The target is antibiotic biosynthesis monooxygenase from Flavobacteriaceae.

Target sequence: MIMEIMVKFELSAQENHIENIKVFFEKILQDTRDFDGCTGAQVSRSEQNPDKIVLIEYWESDTHFQKYLDWRKQTGDFNTLGSMLTTDPDIQIFELITTA

Starting nanobody, numbered sequentially rather than by an antibody scheme: QVQLQESGGGLVQAGGSLRLSCAASGNTSGIDIVGWYRQAPGKERELVASISSSGSTNYADSVKGRFTISRDNAKNTVYLQMNSLKPEDTAVYYCAALVIRRGVSNPRTYTYTAYWGQGTQVTVSS

Folding the sequences together gives this model.
């Protein structure tokens, strides 16, 4: 069954790297939004824990996300992102129940 | 599981060259990208160079034109050729392998796992 999904990346930034992470996402997120099957991508910062950053991506299907992920792995951007984090990202996939 | 063993560090005079090796063993077919990082005393760890499973490379601006990352797939080994070394290149160099996989027990997750080597000291004397 093909189902729309949301993918949540939880990121823990190194001290003094929040601005670098913002610039990094400003550079790469348009490629994400333009990728076949992406219907949205947003990066937000937690008010309660300012080192915590959440990237939310919306995809028409799990297969679209898998193709995007395979492509993104080749660009080196995951290595660049990882160098600014204190822990490995937490990546979770959600079935989209409603778009209201 | 991925295990990484670094070699090739040492003491070298400014202007000299070194070649670092990162030999991977274990489940190496799942490695998406290998990176070399360095950390000088009192500084944060920084990415130096990376090479993806497809062979795409990236370099920090501070090393472009001087360092070359390459891979020998038959040996499961990634190399960092460091030429025209400067005292500023003095650091502990680490390799790291990045594996991003769909969760087996929980297919609603992806695991993002970095495996690190032990580090090898590079010291560039003036």
């Amino acid at each position: 069954m093909i189902m729309e999904i949301m993918v949540k990346f939880e990121l823990s930034a190194q001290e003094n790297h929040i601005e670098n992470i913002k610039v990094f996402f400003e550079k790469i997120l348009q490629d994400t939004r333009d990728f076949d099957g992406c219907t949205g991508a947003q990066v937000s910062r937690s008010e309660q824990n300012p080192d915590k950053i959440v990237l939310i991506e919306y995809w028409e299907s799990d297969t679209h996300f898998q193709k995007y992920l395979d492509w993104r792995k080749q660009t080196g951007d995951f290595n660049t992102l990882g160098s600014m984090l204190t822990t490995d990202p937490d990546i979770q996939i959600f079935e989209l129940i409603t778009t209201a | 599981q991925v295990q990484l063993q670094e070699s090739g560090g040492g003491l070298v005079q400014a202007g000299g060259s070194l070649r670092l090796s990162c030999a991977a063993s274990g489940n190496t077919s799942g490695i998406d990208i290998v990176g070399w990082y360095r950390q000088a005393p009192g500084k944060e760890r920084e990415l130096v160079a990376s090479i993806s499973s497809s062979g795409s490379t990236n370099y920090a601006d501070s090393v472009k034109g001087r360092f070359t990352i390459s891979r020998d797939n038959a040996k499961n080994t990634v190399y960092l050729q460091m030429n025209s070394l400067k005292p500023e290149d003095t650091a502990v160099y680490y390799c790291a392998a990045l594996v991003i996989r769909r969760g087996v027990s929980n297919p609603r997750t992806y695991t993002y796992t970095a495996y690190w080597g032990q580090g090898t000291q590079v010291t560039v004397s003036s």

None of these binders has been made or tested, so all structures and binding effects are predictions.

## Design 1: Arg108Lys

Arg108Lys, in the binder's CDR3, leaves computed binding about the same. Lysine keeps the backbone hydrogen bond to target Ile93 but loses arginine's salt bridge to target Glu95. New framework contacts with target Asn79, Thr80 and Ser83 may compensate, or the bridge may be worth little. The starting nanobody remains the current lead.

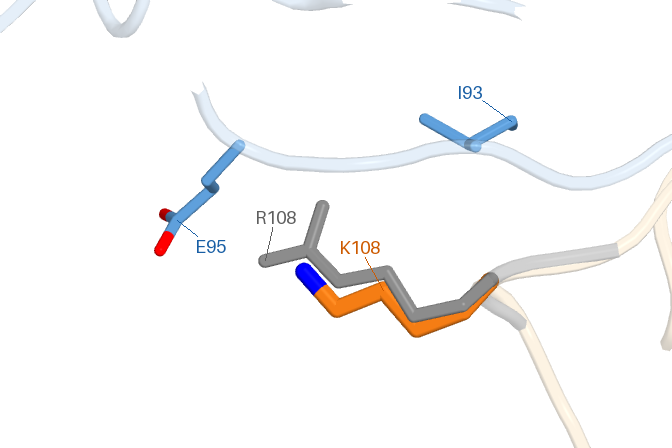
Arg108Lys, with the old side chain in gray, the new one in orange, and target Ile93 and Glu95 in blue. These views use one predicted model apiece and draw its polar contacts as dashes; only those that persist from model to model count as bonds in the text.

## Design 2: Leu98Phe

Leu98Phe, also in CDR3, is predicted to be very harmful. Leucine rests against target Phe78, whereas with phenylalanine the binder has no reliable modelled position. The larger, rigid ring probably does not fit, despite being hydrophobic.

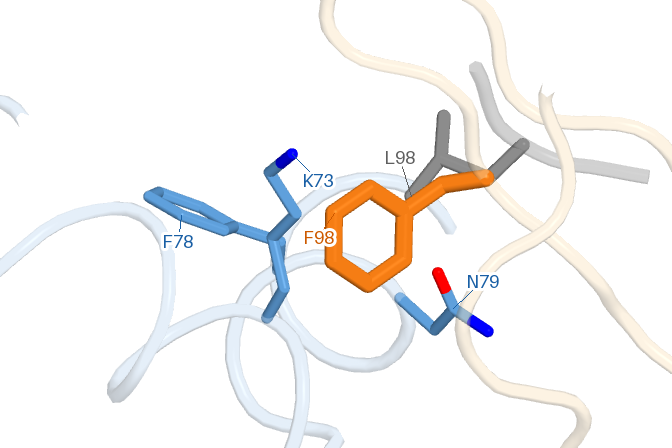
Leu98Phe with target Lys73, Phe78 and Asn79.

## Design 3: Leu98His

With Leu98His, computed binding goes down sharply. Leucine's contact with target Phe78 again gives way to an uncertain docking arrangement. Both a polar and a nonpolar ring fare badly, suggesting that the site prefers leucine's branched aliphatic shape. Leu98 stays.

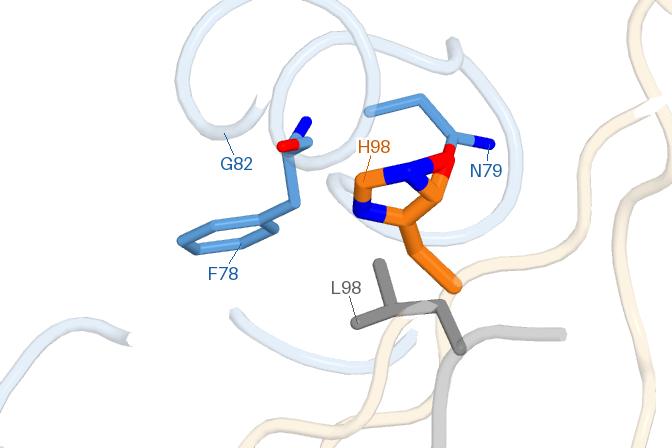
Leu98His with target Phe78, Asn79 and Gly82.

## Design 4: Arg108Gly

Arg108Gly comes out ahead in the prediction and becomes the current lead. The salt bridge to target Glu95 disappears, while the backbone hydrogen bond to target Ile93 survives. No new contact explains the gain, but the backbone seems to matter more here than a long, positive side chain.

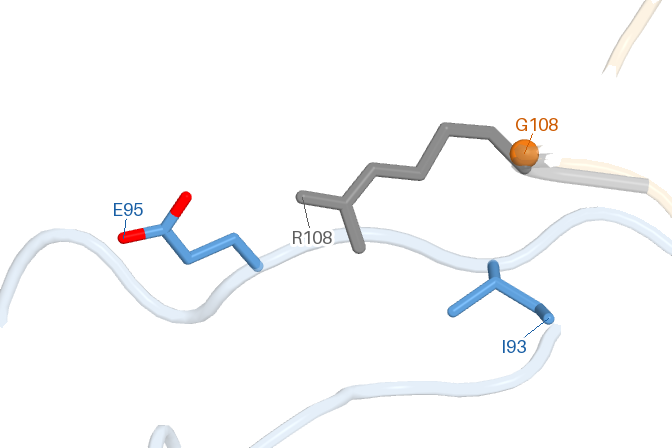
Arg108Gly with target Ile93 and Glu95.

## Design 5: Ile33Thr

The predicted effect of Ile33Thr, in CDR1, is negative. Isoleucine lies against target Asn79, while the smaller, polar threonine only grazes target Lys73 and Gln74. The binder shifts, gaining contacts along target Gln74 to Gly76, but its Ile100 loses a hydrogen bond to target Lys73 and contact with Phe78, and its Arg102 loses a salt bridge to target Asp62. These losses may outweigh the gains, and the change is dropped.

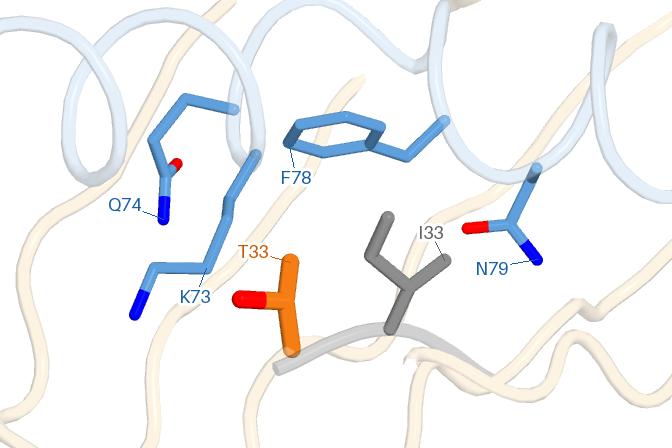
Ile33Thr with target Lys73, Gln74, Phe78 and Asn79.

## Design 6: Ile100Leu

Ile100Leu, in CDR3, is predicted to stabilize the complex. Isoleucine contacts target Leu69, Lys73 and Phe78 and makes a backbone hydrogen bond to Lys73; leucine only brushes target Leu69, Lys73 and Ile91. The binder shifts, bringing its Ile33, Tyr37 and Leu47 against target Lys73, Gly76 and Thr75, respectively, while its Tyr110 and Tyr112 leave target Phe65 and Asp88. The benefit may come from this new seating rather than from leucine's own contacts. The current lead now carries Arg108Gly and Ile100Leu.

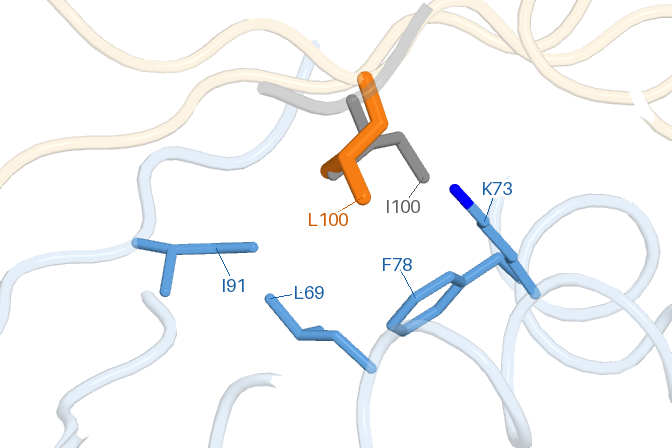
Ile100Leu with target Leu69, Lys73, Phe78 and Ile91.

## Design 7: Ala114Ile

Ala114Ile, late in CDR3, comes out behind in the prediction. Isoleucine keeps alanine's contact with target Asn79 and also reaches Gly82, and binder Leu100 engages target Lys73. However, binder Ala97 and Leu98 lose their hold on Asn79, and binder Tyr37 moves its hydrogen bond from target Gly76 to Asn79. The extra bulk seems to disturb the fit around this asparagine, and alanine stays.

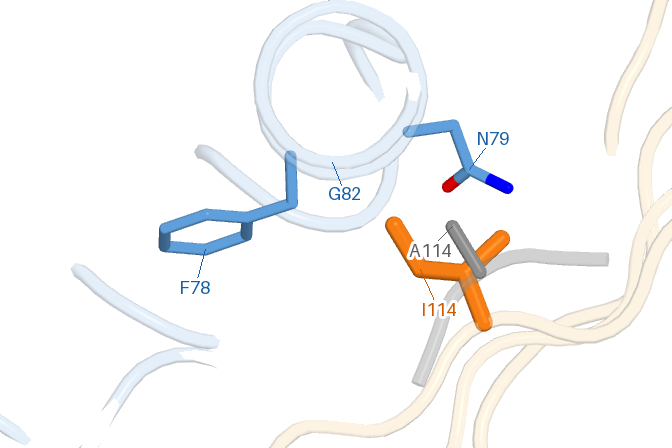
Ala114Ile with target Phe78, Asn79 and Gly82.

## Design 8: Ala114Val and Tyr115His

Together, Ala114Val and Tyr115His are predicted to destabilize the complex greatly. Valine still touches target Asn79, while histidine gives up tyrosine's faint contact with it. Binder Ala97 again loses its backbone hydrogen bond to Asn79, and Leu98 its packing there. That fits crowding at position 114, although the two changes cannot be separated. Neither is kept.

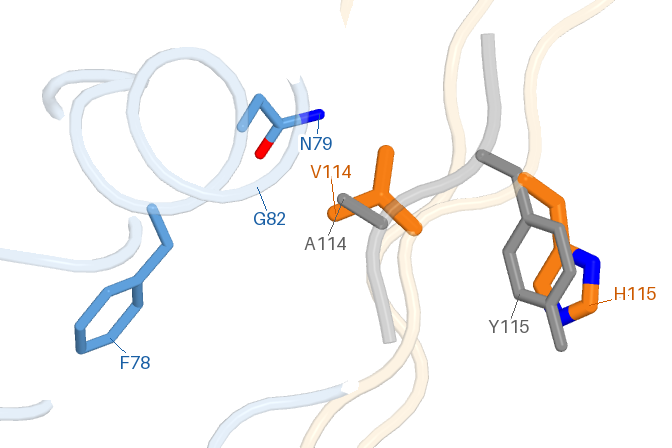
Ala114Val and Tyr115His with target Phe78, Asn79 and Gly82.

## Design 9: Ile33Val

Ile33Val is predicted to be harmless, with no clear benefit. In the current lead, isoleucine sits against target Lys73 and Gln74; valine retains only Lys73. A branched, nonpolar side chain beside the lysine's hydrocarbon stem may be enough. The lead keeps isoleucine.

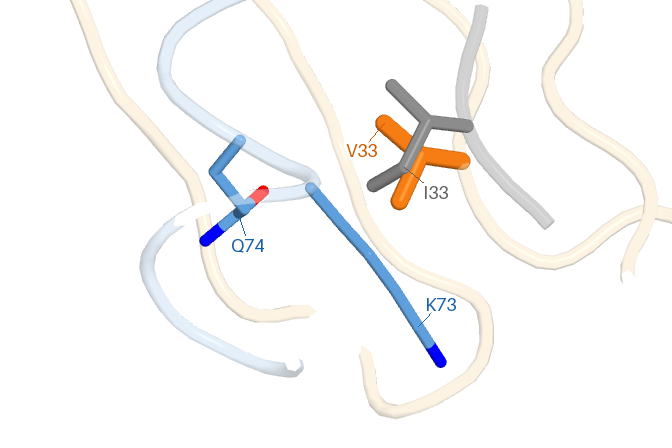
Ile33Val with target Lys73 and Gln74.

## Design 10: Asp32Ser and Thr57Asn

Combining Asp32Ser in CDR1 with Thr57Asn in CDR2 has a strongly negative predicted effect. In the current lead, Asp32 forms a salt bridge with target Lys73, and Thr57 skims target Gln74. The variant cannot be placed with confidence and is set aside. Losing the charge pair is a plausible cause, but either change could contribute.

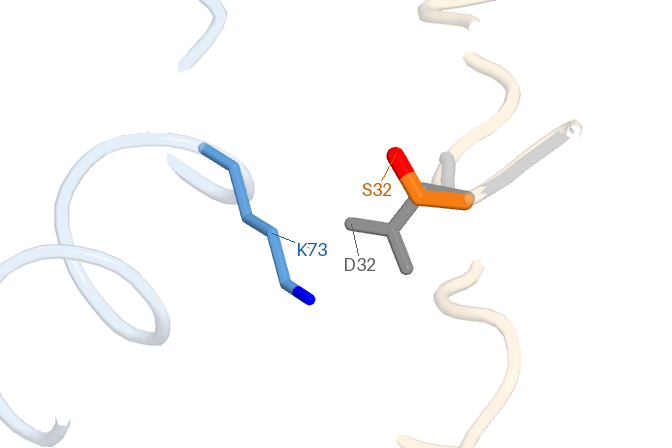
Asp32Ser with target Lys73, the variant superimposed on the earlier design's pose.

## Design 11: Thr109Pro

Computed binding goes down steeply with Thr109Pro in CDR3. Both residues make only glancing contact around target Ile91 and Gln92, but neighboring binder Gly108 loses its backbone hydrogen bond to target Ile93. Proline's ring probably restricts the backbone in a way that spoils this pairing. Binder Tyr112 gains contacts with target Leu69 and Lys73, apparently too little to compensate, so threonine stays.

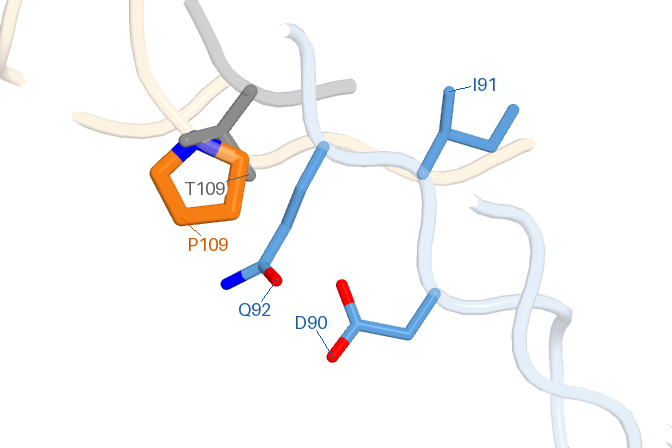
Thr109Pro with target Asp90, Ile91 and Gln92.

## Design 12: Tyr110Lys

Tyr110Lys, in CDR3, comes out far behind in the prediction. Tyrosine covers target Ile91 and Ile93 and hydrogen bonds to Gln66, whereas lysine retains only the backbone bond to Ile91. Among other rearrangements, binder Gly108 loses its bond to target Ile93, and binder Tyr112 trades target Pro89 for Leu69 and Lys73. A flexible, charged chain is likely a poor cover for this hydrophobic strand, and the change is discarded.

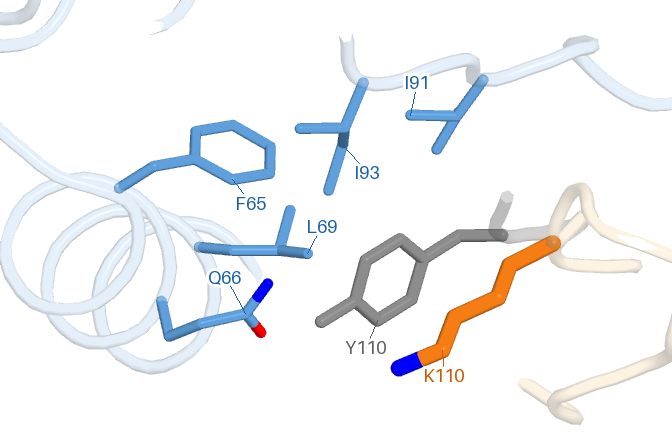
Tyr110Lys with target Phe65, Gln66, Leu69, Ile91 and Ile93.

## Design 13: Asp32Glu and Ser50Ile

Asp32Glu paired with the CDR2 change Ser50Ile is predicted to be highly harmful. Glutamate preserves the salt bridge to target Lys73, but isoleucine replaces serine's hydrogen bond to the target Gln74 backbone with simple packing. Binder Ile33, Leu47 and Leu98 lose contact with target Gln74, Gly76 and Asn79, respectively. Bulk at position 50 may wedge the surfaces apart, though the longer acid could also matter. Neither change carries forward.

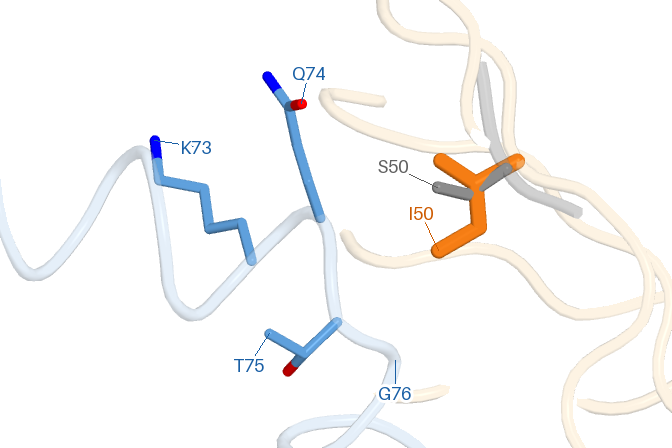
Ser50Ile with target Lys73, Gln74, Thr75 and Gly76.

## Design 14: Asn58Asp

Asn58Asp, in CDR2, is predicted to destabilize the complex severely. Asparagine hydrogen bonds to the backbone of target Gln74, while the aspartate variant has no dependable binding geometry. Aspartate is similar in size but lacks the amide donor, so it may leave a negative charge facing a backbone carbonyl. Asn58 is retained.

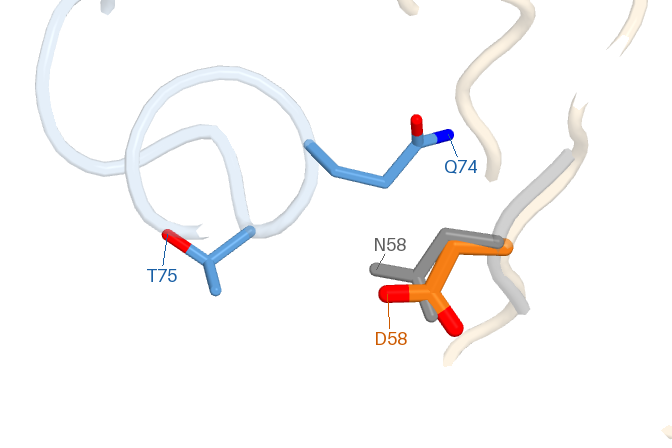
Asn58Asp with target Gln74 and Thr75.

## Design 15: Ile33Gln and Ser56Arg

With Ile33Gln in CDR1 and Ser56Arg in CDR2, computed binding goes far down. In the current lead, Ile33 nestles against target Lys73 and Gln74, and Ser56 just reaches Gln74. The variant's placement is too uncertain for its contacts to explain the result, though either longer, polar side chain might crowd this patch. Both changes are dropped.

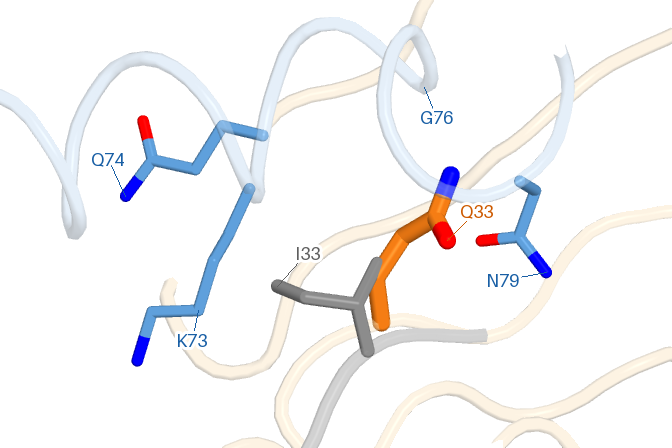
Ile33Gln with target Lys73, Gln74, Gly76 and Asn79.

## Design 16: Asp32Pro and Thr111Ser

The predicted effect of Asp32Pro plus the CDR3 change Thr111Ser is strongly negative. Asp32 pairs with target Lys73 and Thr111 lightly touches target Pro89 and Asp90, but the variant settles into no convincing complex. Proline removes the charge and may reshape CDR1, although a role for the serine cannot be excluded. The current lead stands.

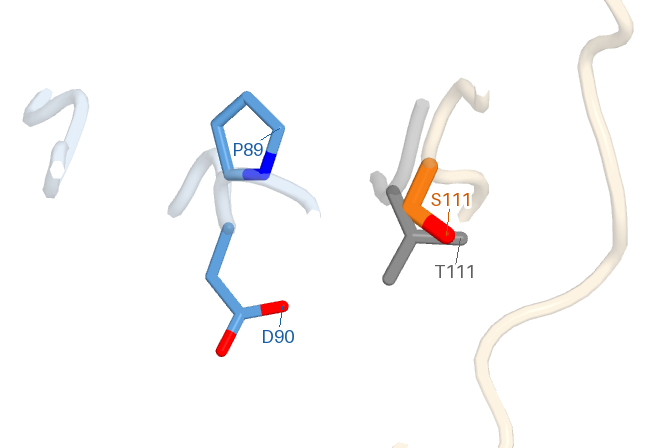
Thr111Ser with target Pro89 and Asp90, the variant superimposed on the earlier design's pose.

## Design 17: Tyr112Met and Thr113Arg

Tyr112Met and Thr113Arg, adjacent in CDR3, are together predicted to be helpful. Methionine keeps tyrosine's hydrophobic contacts with target Phe78, Pro89 and Ile91. Arginine lies against target Asp88 as threonine does, but replaces the hydrogen bond with a salt bridge. Binder Leu100 also settles against target Leu69 and Lys73, and binder Tyr110 against target Phe65. The gain could reflect the charge pair, methionine's more adaptable shape, or both. The two changes join the current lead.

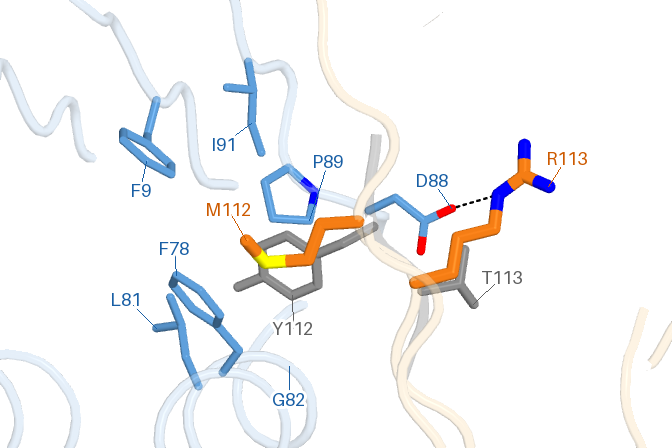
Tyr112Met and Thr113Arg with target residues including Phe78, Asp88, Pro89 and Ile91.

## Design 18: Gly108Asp

Computed binding goes up with Gly108Asp, and the change is kept. Aspartate makes the same backbone hydrogen bond to target Ile93 as glycine, so the contacts do not explain the gain. Arginine and lysine fare alike, glycine better and aspartate better again, which may reflect a broader electrostatic preference, despite the nearby target Glu95.

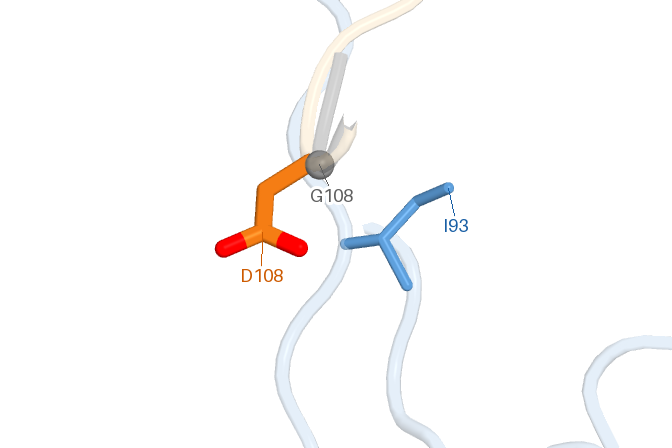
Gly108Asp with target Ile93.

## The final design

The best design overall carries Ile100Leu, Arg108Asp, Tyr112Met and Thr113Arg relative to the start. It comes out far ahead of the starting nanobody in the prediction, with a confidently modelled interface.

Final sequence: QVQLQESGGGLVQAGGSLRLSCAASGNTSGIDIVGWYRQAPGKERELVASISSSGSTNYADSVKGRFTISRDNAKNTVYLQMNSLKPEDTAVYYCAALVLRRGVSNPDTYTMRAYWGQGTQVTVSS

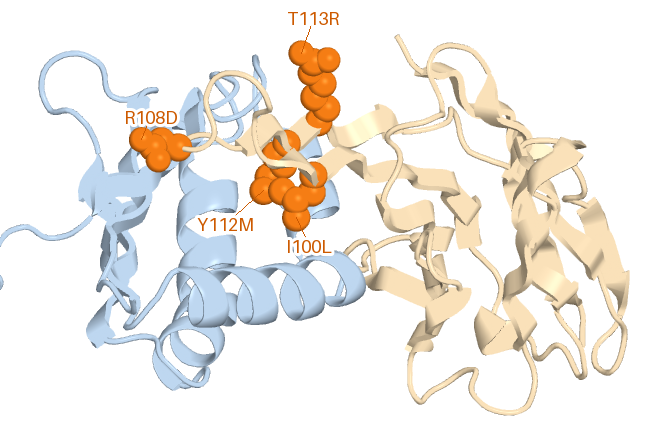
The final complex, with the target in pale blue, the binder in pale orange and the side chains that differ from the start as orange spheres.

## What this target wants

The predictions favor a CDR3 that covers target Phe65, Leu69, Phe78, Pro89, Ile91 and Ile93 with hydrophobic side chains: leucines at binder positions 98 and 100, tyrosine at 110 and methionine at 112. The methionine is supported only in combination with Arg113, which pairs with target Asp88. Binder positions 108 and 110 supply backbone hydrogen bonds to target Ile93 and Ile91, and aspartate is the most favored residue tried at 108.

Around target Lys73 and Gln74, the favored binder has an acid at 32, a branched nonpolar residue at 33, and hydrogen bond donors in Ser50 and Asn58. Its framework residues Tyr37, Leu47 and Trp116 extend the interface over target Thr75, Gly76, Asn79 and Ser83, while a small alanine at 114 appears to leave room for Asn79.

The predictions disfavor rings at binder position 98, threonine at 33, aspartate at 58, proline at 109, lysine at 110 and extra bulk at 114. Removing the acid at 32 or enlarging residue 50 also looks risky, though that evidence comes only from paired changes.